Designing a minibinder against a GxxExxY protein

The binder covered a surface made of an exposed strand edge, a neighbouring helix and a further strand and loop beside that helix. The target was a GxxExxY protein from a Euryarchaeota archaeon, possibly a single domain of it, and the binder was a 66-residue miniprotein. All structures here are models, and every effect on binding was taken from a computational assessment of the interface, with no experiment behind it.

Target sequence: MDRALSNTCDIIYELACEVNEELHYQYHSSMEESFQSALSSELRGKRFVFHSESVIELHYKGFPVKESKPDYIIMPGGPNKFEHNIVVEVKHLATPGLDKNRIQLFTYLNSGPTNNNPLTKSLRYGILLIWPALKNPTMSDDGRFAELSKPVPKPIMEIWRSTNTTKRTRFELLKSWE

Starting binder sequence: SERILIFDFTRDDDGRLTLTITTNDETIIGNSREEMKQAFRQFFGPDVDISFFFQPLNDDLDVFFN

Backbone model:
Amino acid sequence: MDRALSNTCDIIYELACEVNEELHYQYHSSMEESFQSALSSELRGKRFVFHSESVIELHYKGFPVKESKPDYIIMPGGPNKFEHNIVVEVKHLATPGLDKNRIQLFTYLNSGPTNNNPLTKSLRYGILLIWPALKNPTMSDDGRFAELSKPVPKPIMEIWRSTNTTKRTRFELLKSWE
Amino acid sequence: SERILIFDFTRDDDGRLTLTITTNDETIIGNSREEMKQAFRQFFGPDVDISFFFQPLNDDLDVFFN
């Protein structure tokens, strides 16, 4: 695996772990938006270059049939020395590692290049990031913190590469964190 | 993290599609629309929602090759 990609992924995973620890320790909501907003703040603090409002159109025989918005597209810049854009999908799930989330990521990687959008046109790399949701947590007396009776599970992160030719589309898991 | 997981969609010279799913322990092959659906269900379980790939308007794997 490319060293610059590996280094960038390690930084992103470390930030995801910081978000996981801070929000579970101060947890009073299980909303995915809170985890995503915290990660966005961490990415900005590390001076990552990213976009969070891109649309990817799914095309069938030249016709748009669906629109999706990936959570992030990370671009070269700041601590990220990798020279390709990376699409990121984040989830906050009580049930870990559902494979339909991988399929969502594959759809971004396969469909983005069919869009005339410089952010998605050359997408070949995707991150799936999953924070574990606590199931029925016990809350502190003031309701602002989750009382932890077990170690908080670590986030799961995967980096995928797509390869496209006229006769082949391949999705390959390059590395996972847990 | 030495996990192998590869989804490989190939088209032969006759335009026929094959899905190969490769893991550390197994290889699952589907050579038709129904076999590809079965390969997904075998790997992901019978309750996985695969409707996105096999919706009537967007029938199977053309999305992956366009």

In the starting model, the binder's first strand paired with the target's edge, its L5, F7, F9 and R11 making backbone hydrogen bonds to target L173, F171, T169 and K167, respectively. The binder's two helices reached target I103, and the second also extended toward target L58, Y60 and N110. All mutations were in the binder, and each variant was compared with the parent, the best design up to that point.

Variant 1. L5F and F9W gave a much lower predicted affinity. Both positions were on the pairing strand, where L5 had rested against target W160 and L173, and F9 against target T169 and F171. The variant could not be placed reliably on the target, so its contacts were unknown. Larger side chains may have kept the paired backbones apart, although either mutation could have been responsible. The starting design remained the parent.

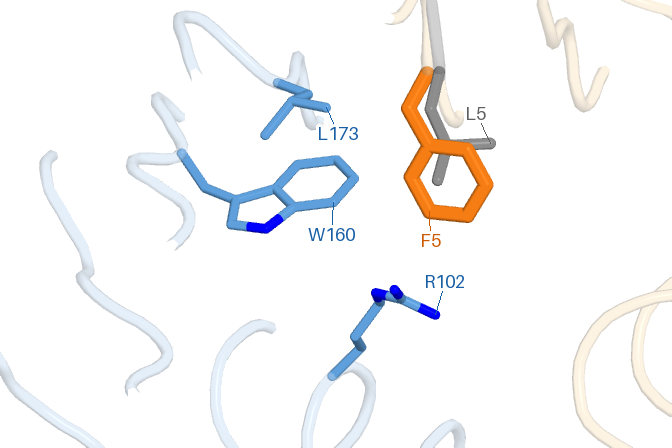
L5F near target R102, W160 and L173, with the old side chain in gray, the new one in orange and target residues in blue. The close-ups each come from a single predicted structure, whose polar contacts are dashed; the description keeps to bonds found in a majority of the models.

Variant 2. With V63I and F65Q, predicted affinity was essentially unchanged. V63, in the second helix, had touched target L58 and made a backbone hydrogen bond to target N110, while F65, in the tail, had lain against target R168 and T169. The binder moved on the target, and neither new residue held a consistent contact. This suggested that the end of the chain contributed little in its starting arrangement. Neither mutation was kept.

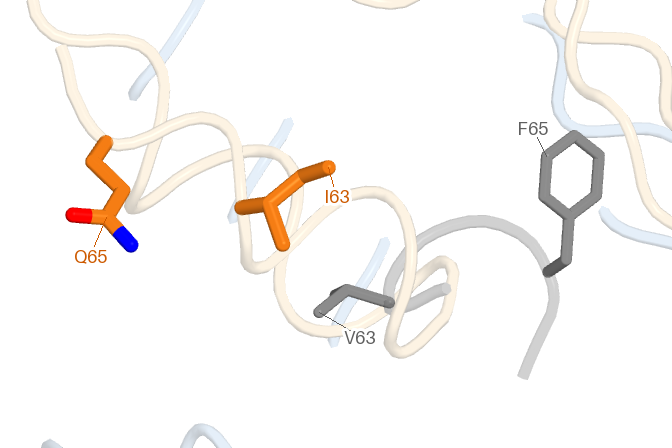
F65Q and V63I, with the old binder superimposed on the new pose and no target residue near enough to be drawn.

Variant 3. P56A and D60L raised predicted affinity. Neither original residue, both in the second helix, had engaged the target consistently. A56 now made a backbone hydrogen bond to target N110, and L60 brushed target N110, N164 and T169. Alanine and leucine generally suit a helix better than proline and aspartate, so a better-formed helix may have mattered as much as these modest contacts. The pair was carried forward as the new parent.

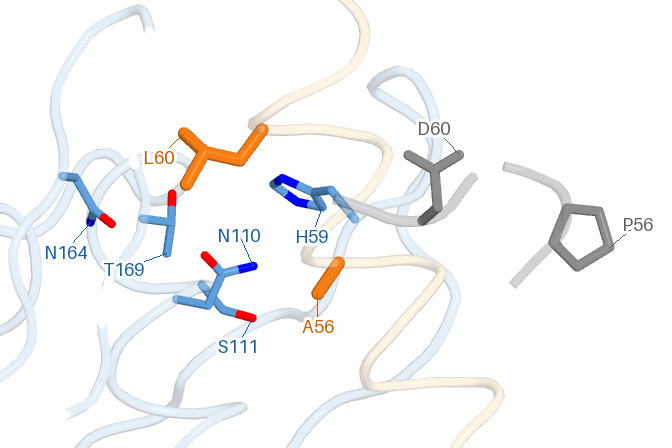
D60L and P56A near target H59, N110, S111, N164 and T169, with the old binder superimposed on the new pose.

Variant 4. R3M and L57A caused a large drop in predicted affinity. Binder R3, just ahead of the strand, had formed a salt bridge with target E158, despite lying near the like charge of target R102. Methionine preserved the contact with target L173 but could not make the salt bridge. In the second helix, L57 had leaned on target T169, whereas A57 only grazed target I103. The lost charge pair, the lost hydrophobic bulk or both probably outweighed a new salt bridge from binder D8 to target R170. The parent was retained.

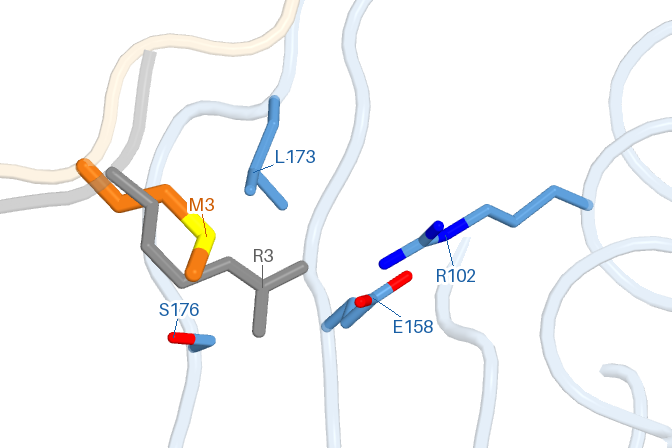
R3M beside target R102, E158, L173 and S176.

Variant 5. F44L and L60T left predicted affinity about level. In the first helix, L44 kept the phenylalanine's contacts with target D99 and I103 and also reached target R102. T60 replaced the leucine's glancing contacts with a hydrogen bond to target N110. Binder R11 also gained a hydrogen bond to the backbone of target T166, and binder L61 met target R168. The added contacts brought no net benefit, and the variant was set aside.

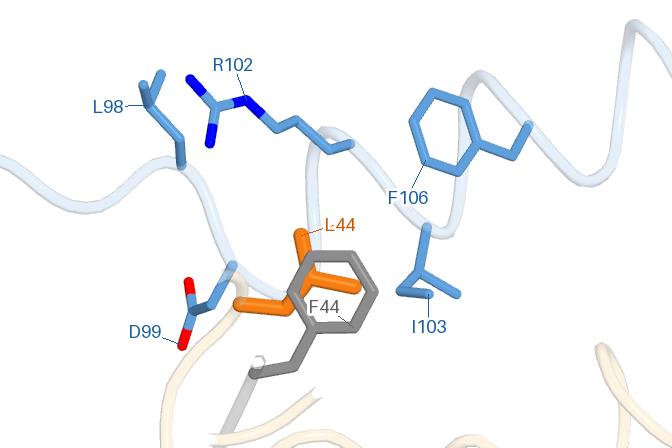
F44L among target L98, D99, R102, I103 and F106.

Variant 6. L5V and V63S resulted in higher predicted affinity. Valine, which is well suited to strands, preserved the contacts with target W160 and L173 and the backbone pairing. V63 had no lasting contact in this parent, but S63 hydrogen-bonded to target N110 through both its backbone and its hydroxyl. The binder also repositioned, bringing its A56 against target I103, its D59 against target L58 and its D8 into a salt bridge with target R170. Binder L60 now sat on target I103, F106 and T107. The gain plausibly reflected this reseating, which could not be assigned to either mutation alone. This variant became the parent.

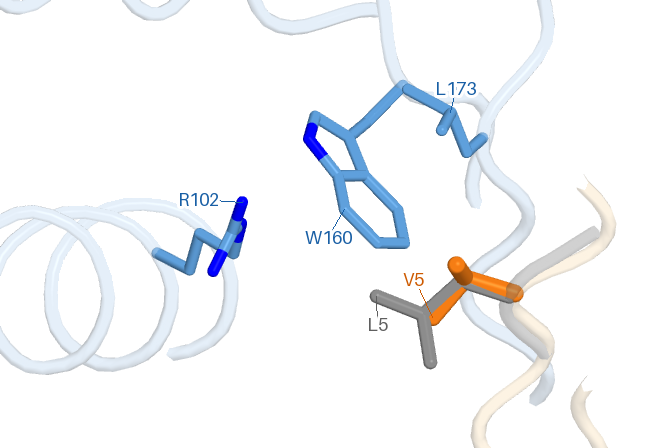
L5V next to target R102, W160 and L173.

Variant 7. For D62N and F65I, predicted affinity was far lower. Binder D62 and F65 had both rested against target Y60, and F65 had also made a backbone hydrogen bond with target K61. Neither replacement stayed in contact, and binder F53, L57 and L60 lost their contacts with target K100, I103 and T107, respectively. Position 65 had tolerated a change in variant 2, but the tail now lay elsewhere and may have helped hold the second helix in place. Both mutations were discarded.

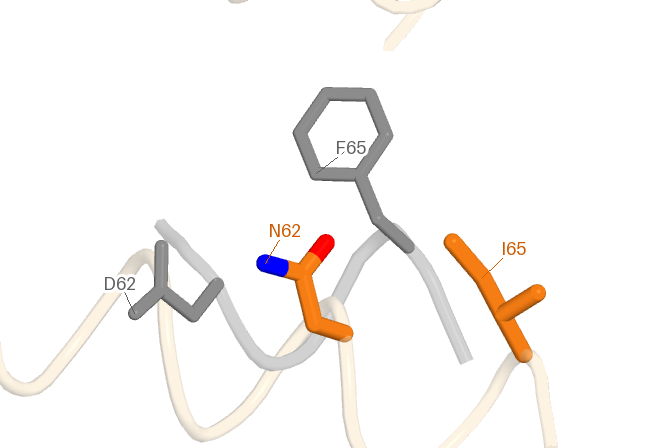
F65I and D62N, with the old binder overlaid on the new pose and no target residue within drawing range.

Variant 8. I50N and N66Q moved predicted affinity higher. Position 50, in a binder loop, had no persistent target contact with either side chain. At the binder's terminus, N66 had touched target H59. The longer glutamine kept that contact and hydrogen-bonded to target T114 and the backbone of target N110. Binder F53 also traded target K100 for D99. The added reach was one possible explanation, but an indirect effect of N50 was equally open. Both mutations went into the next parent.

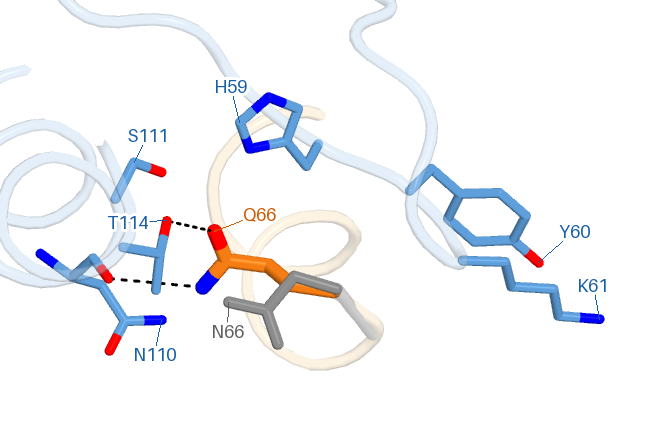
N66Q with target H59, Y60, K61, N110, S111 and T114.

Variant 9. Q55Y and L60Y lowered predicted affinity sharply. Both lay in the second helix, where Q55 had only skimmed target K66 and the tyrosine replacing it found no regular partner. Binder Y60 still met target I103 and T107 but no longer F106. Binder A56 left target I103, binder S63 lost its backbone bond to target N110, and binder F65 came off the target's Y60. These scattered losses suggested that added bulk had displaced the helix. The parent stood.

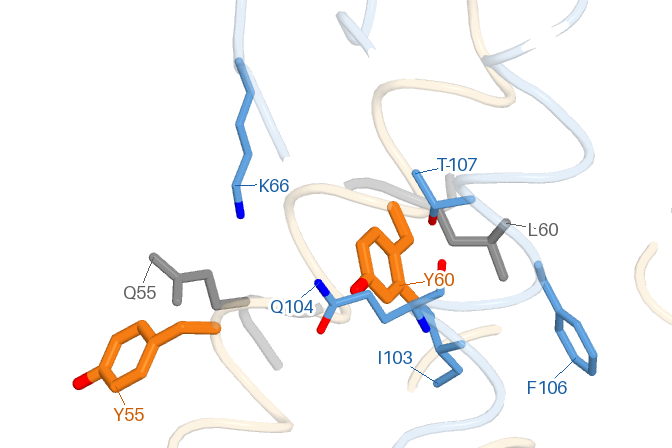
L60Y and Q55Y near target K66, I103, Q104, F106 and T107.

Variant 10. I6V and Q66N made little difference to predicted affinity. On the strand, V6 lay against target R170 and E172 just as isoleucine had. N66 kept target H59 but exchanged the hydrogen bonds to target N110 and T114 for a backbone bond with target G62. The terminus seemed to have more than one workable arrangement, which cast doubt on glutamine as the sole source of the gain in variant 8. Neither change was adopted.

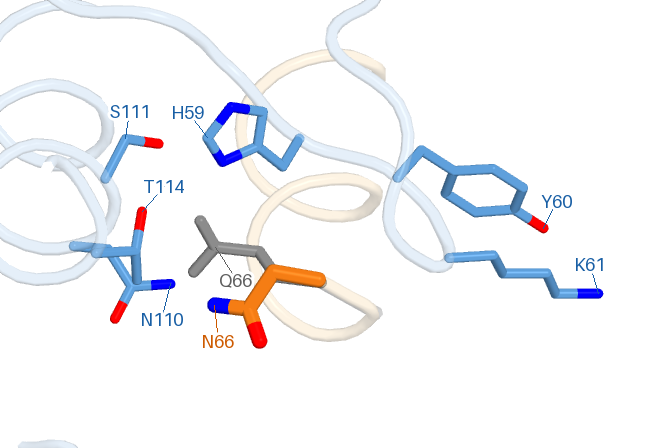
Q66N alongside target H59, Y60, K61, N110, S111 and T114.

Variant 11. With F44K and L60Q, predicted affinity fell far below the parent's. Binder F44 had covered target D99, R102 and I103, but lysine lost these contacts and put a positive charge near R102. Q60 hydrogen-bonded to target T107 and touched target L58, while giving up I103 and F106. Binder D8 also lost its salt bridge to target R168. Both mutations removed nonpolar cover from the target helix, a likely cost that the new hydrogen bond did not repay. The variant was dropped.

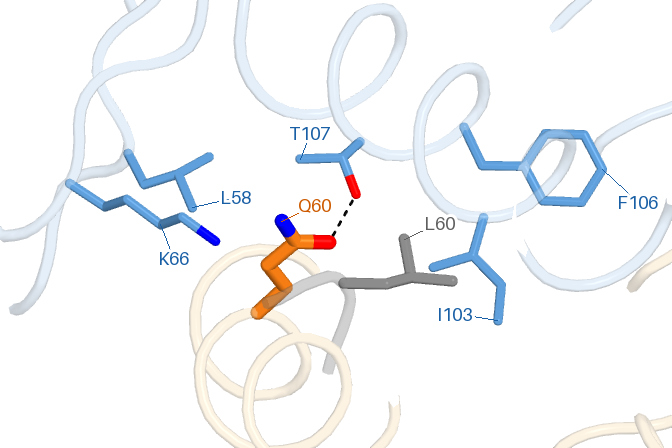
L60Q amid target L58, K66, I103, F106 and T107.

Variant 12. F7W and L60V led to a much lower predicted affinity. On the strand, W7 kept the backbone pairing and the contacts with target F106, W160 and F171, and extended to target I103. The shorter V60 retained target I103 and F106 but lost T107. Binder F44 came away from target I103, and binder Q66 lost its bond to the backbone of target N110. Tryptophan may have crowded the hydrophobic patch, or valine, a poorer helix former, may have loosened the fit. The parent was unchanged.

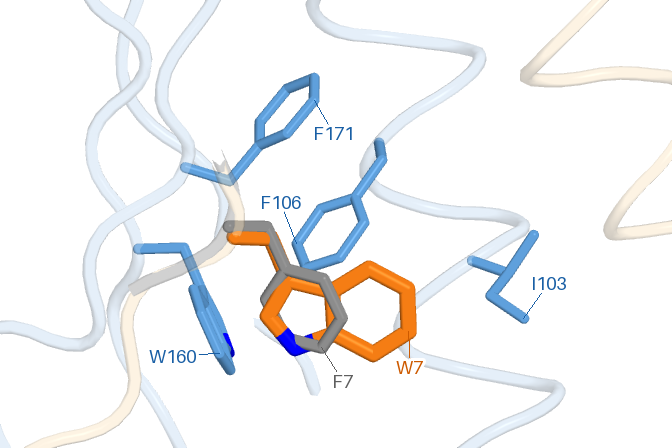
F7W against target I103, F106, W160 and F171.

Variant 13. L60M and D62E reduced predicted affinity considerably. Binder M60 touched the same target residues as leucine, I103, F106 and T107. Binder D62 had lightly contacted target L58, H59 and Y60, and glutamate brushed only the last. These local changes did not explain so large a drop. The clearer losses were in the tail, where binder F65 left target Y60 and binder Q66 lost its hydrogen bonds to target N110 and T114. The mutations were not retained.

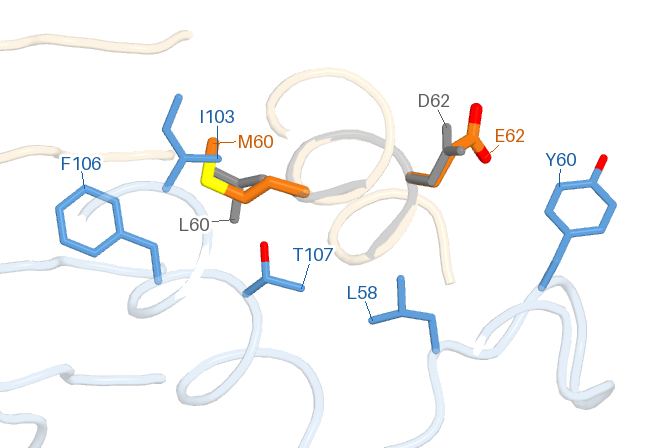
L60M and D62E near target L58, Y60, I103, F106 and T107.

Variant 14. F44L and F53Y produced no appreciable change in predicted affinity. Binder L44 kept target D99 and I103 but not R102, and Y53, in the second helix, kept target I103 but not D99. Binder D62 settled more closely on target Y60. As in variant 5, leucine was tolerated at position 44, perhaps because I103 stayed covered. The parent was kept.

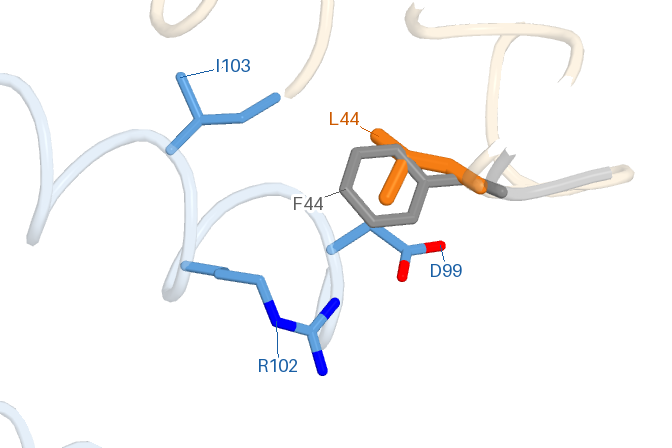
F44L beside target D99, R102 and I103.

Variant 15. After D8E and F52A, predicted affinity stayed about the same. On the strand, D8 had formed salt bridges with target R168 and R170, while E8 held only R168. In the second helix, A52 still touched target K100 despite losing the ring, and binder D62 again drew closer to target Y60. Neither the R170 salt bridge nor the ring appeared essential. These mutations were not carried forward.

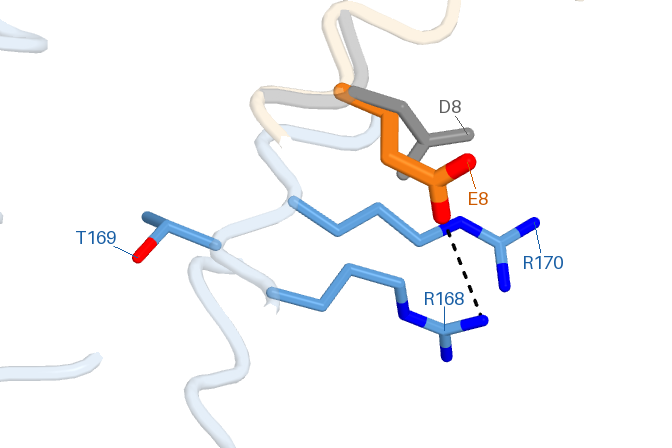
D8E next to target R168, T169 and R170.

The best design was variant 8, which carried L5V, I50N, P56A, D60L, V63S and N66Q. Its predicted affinity was far higher than that of the starting design, and its interface was modelled with confidence.

Final binder sequence: SERIVIFDFTRDDDGRLTLTITTNDETIIGNSREEMKQAFRQFFGPDVDNSFFFQALNDLLDSFFQ

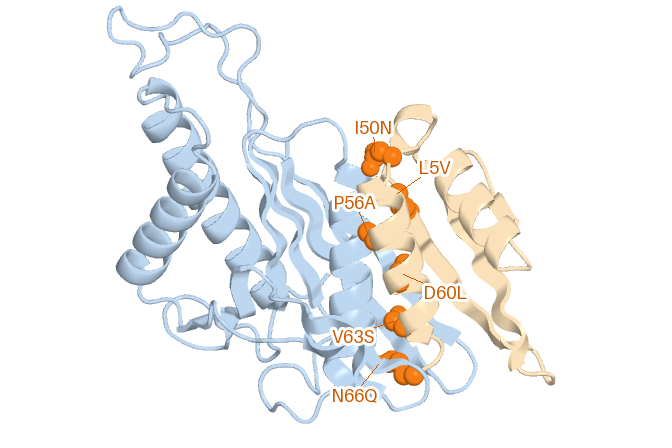
The final complex, with the target in pale blue, the binder in pale orange and the side chains that differed from the start as orange spheres.

Because mutations came in pairs, the preferences at single positions remained inferences. The predictions favored a binder strand paired with the target edge from K167 to L173, with valine or leucine at binder position 5 and phenylalanine at 7 and 9 covering target F106, W160, F171 and L173. Larger rings at these positions appeared only in variants with much lower predicted affinity. Arginine at binder position 3 complemented target E158, and an acidic residue at 8 suited target R168.

On the target helix, the predictions favored nonpolar cover for I103 from binder F40, F44, F53, A56, L57 and L60, with leucine also acceptable at 44. Once binder position 60 sat on target I103, F106 and T107, every variant that replaced its leucine had much lower predicted affinity. Beyond that patch, the favored arrangement had a small hydrogen-bonding serine at binder position 63 for target N110, binder D62 and F65 beside target Y60, and glutamine or asparagine at the terminus. The changes to avoid were a positive charge at binder position 44, near target R102, and substitutions that pulled the second helix or its tail away from the target.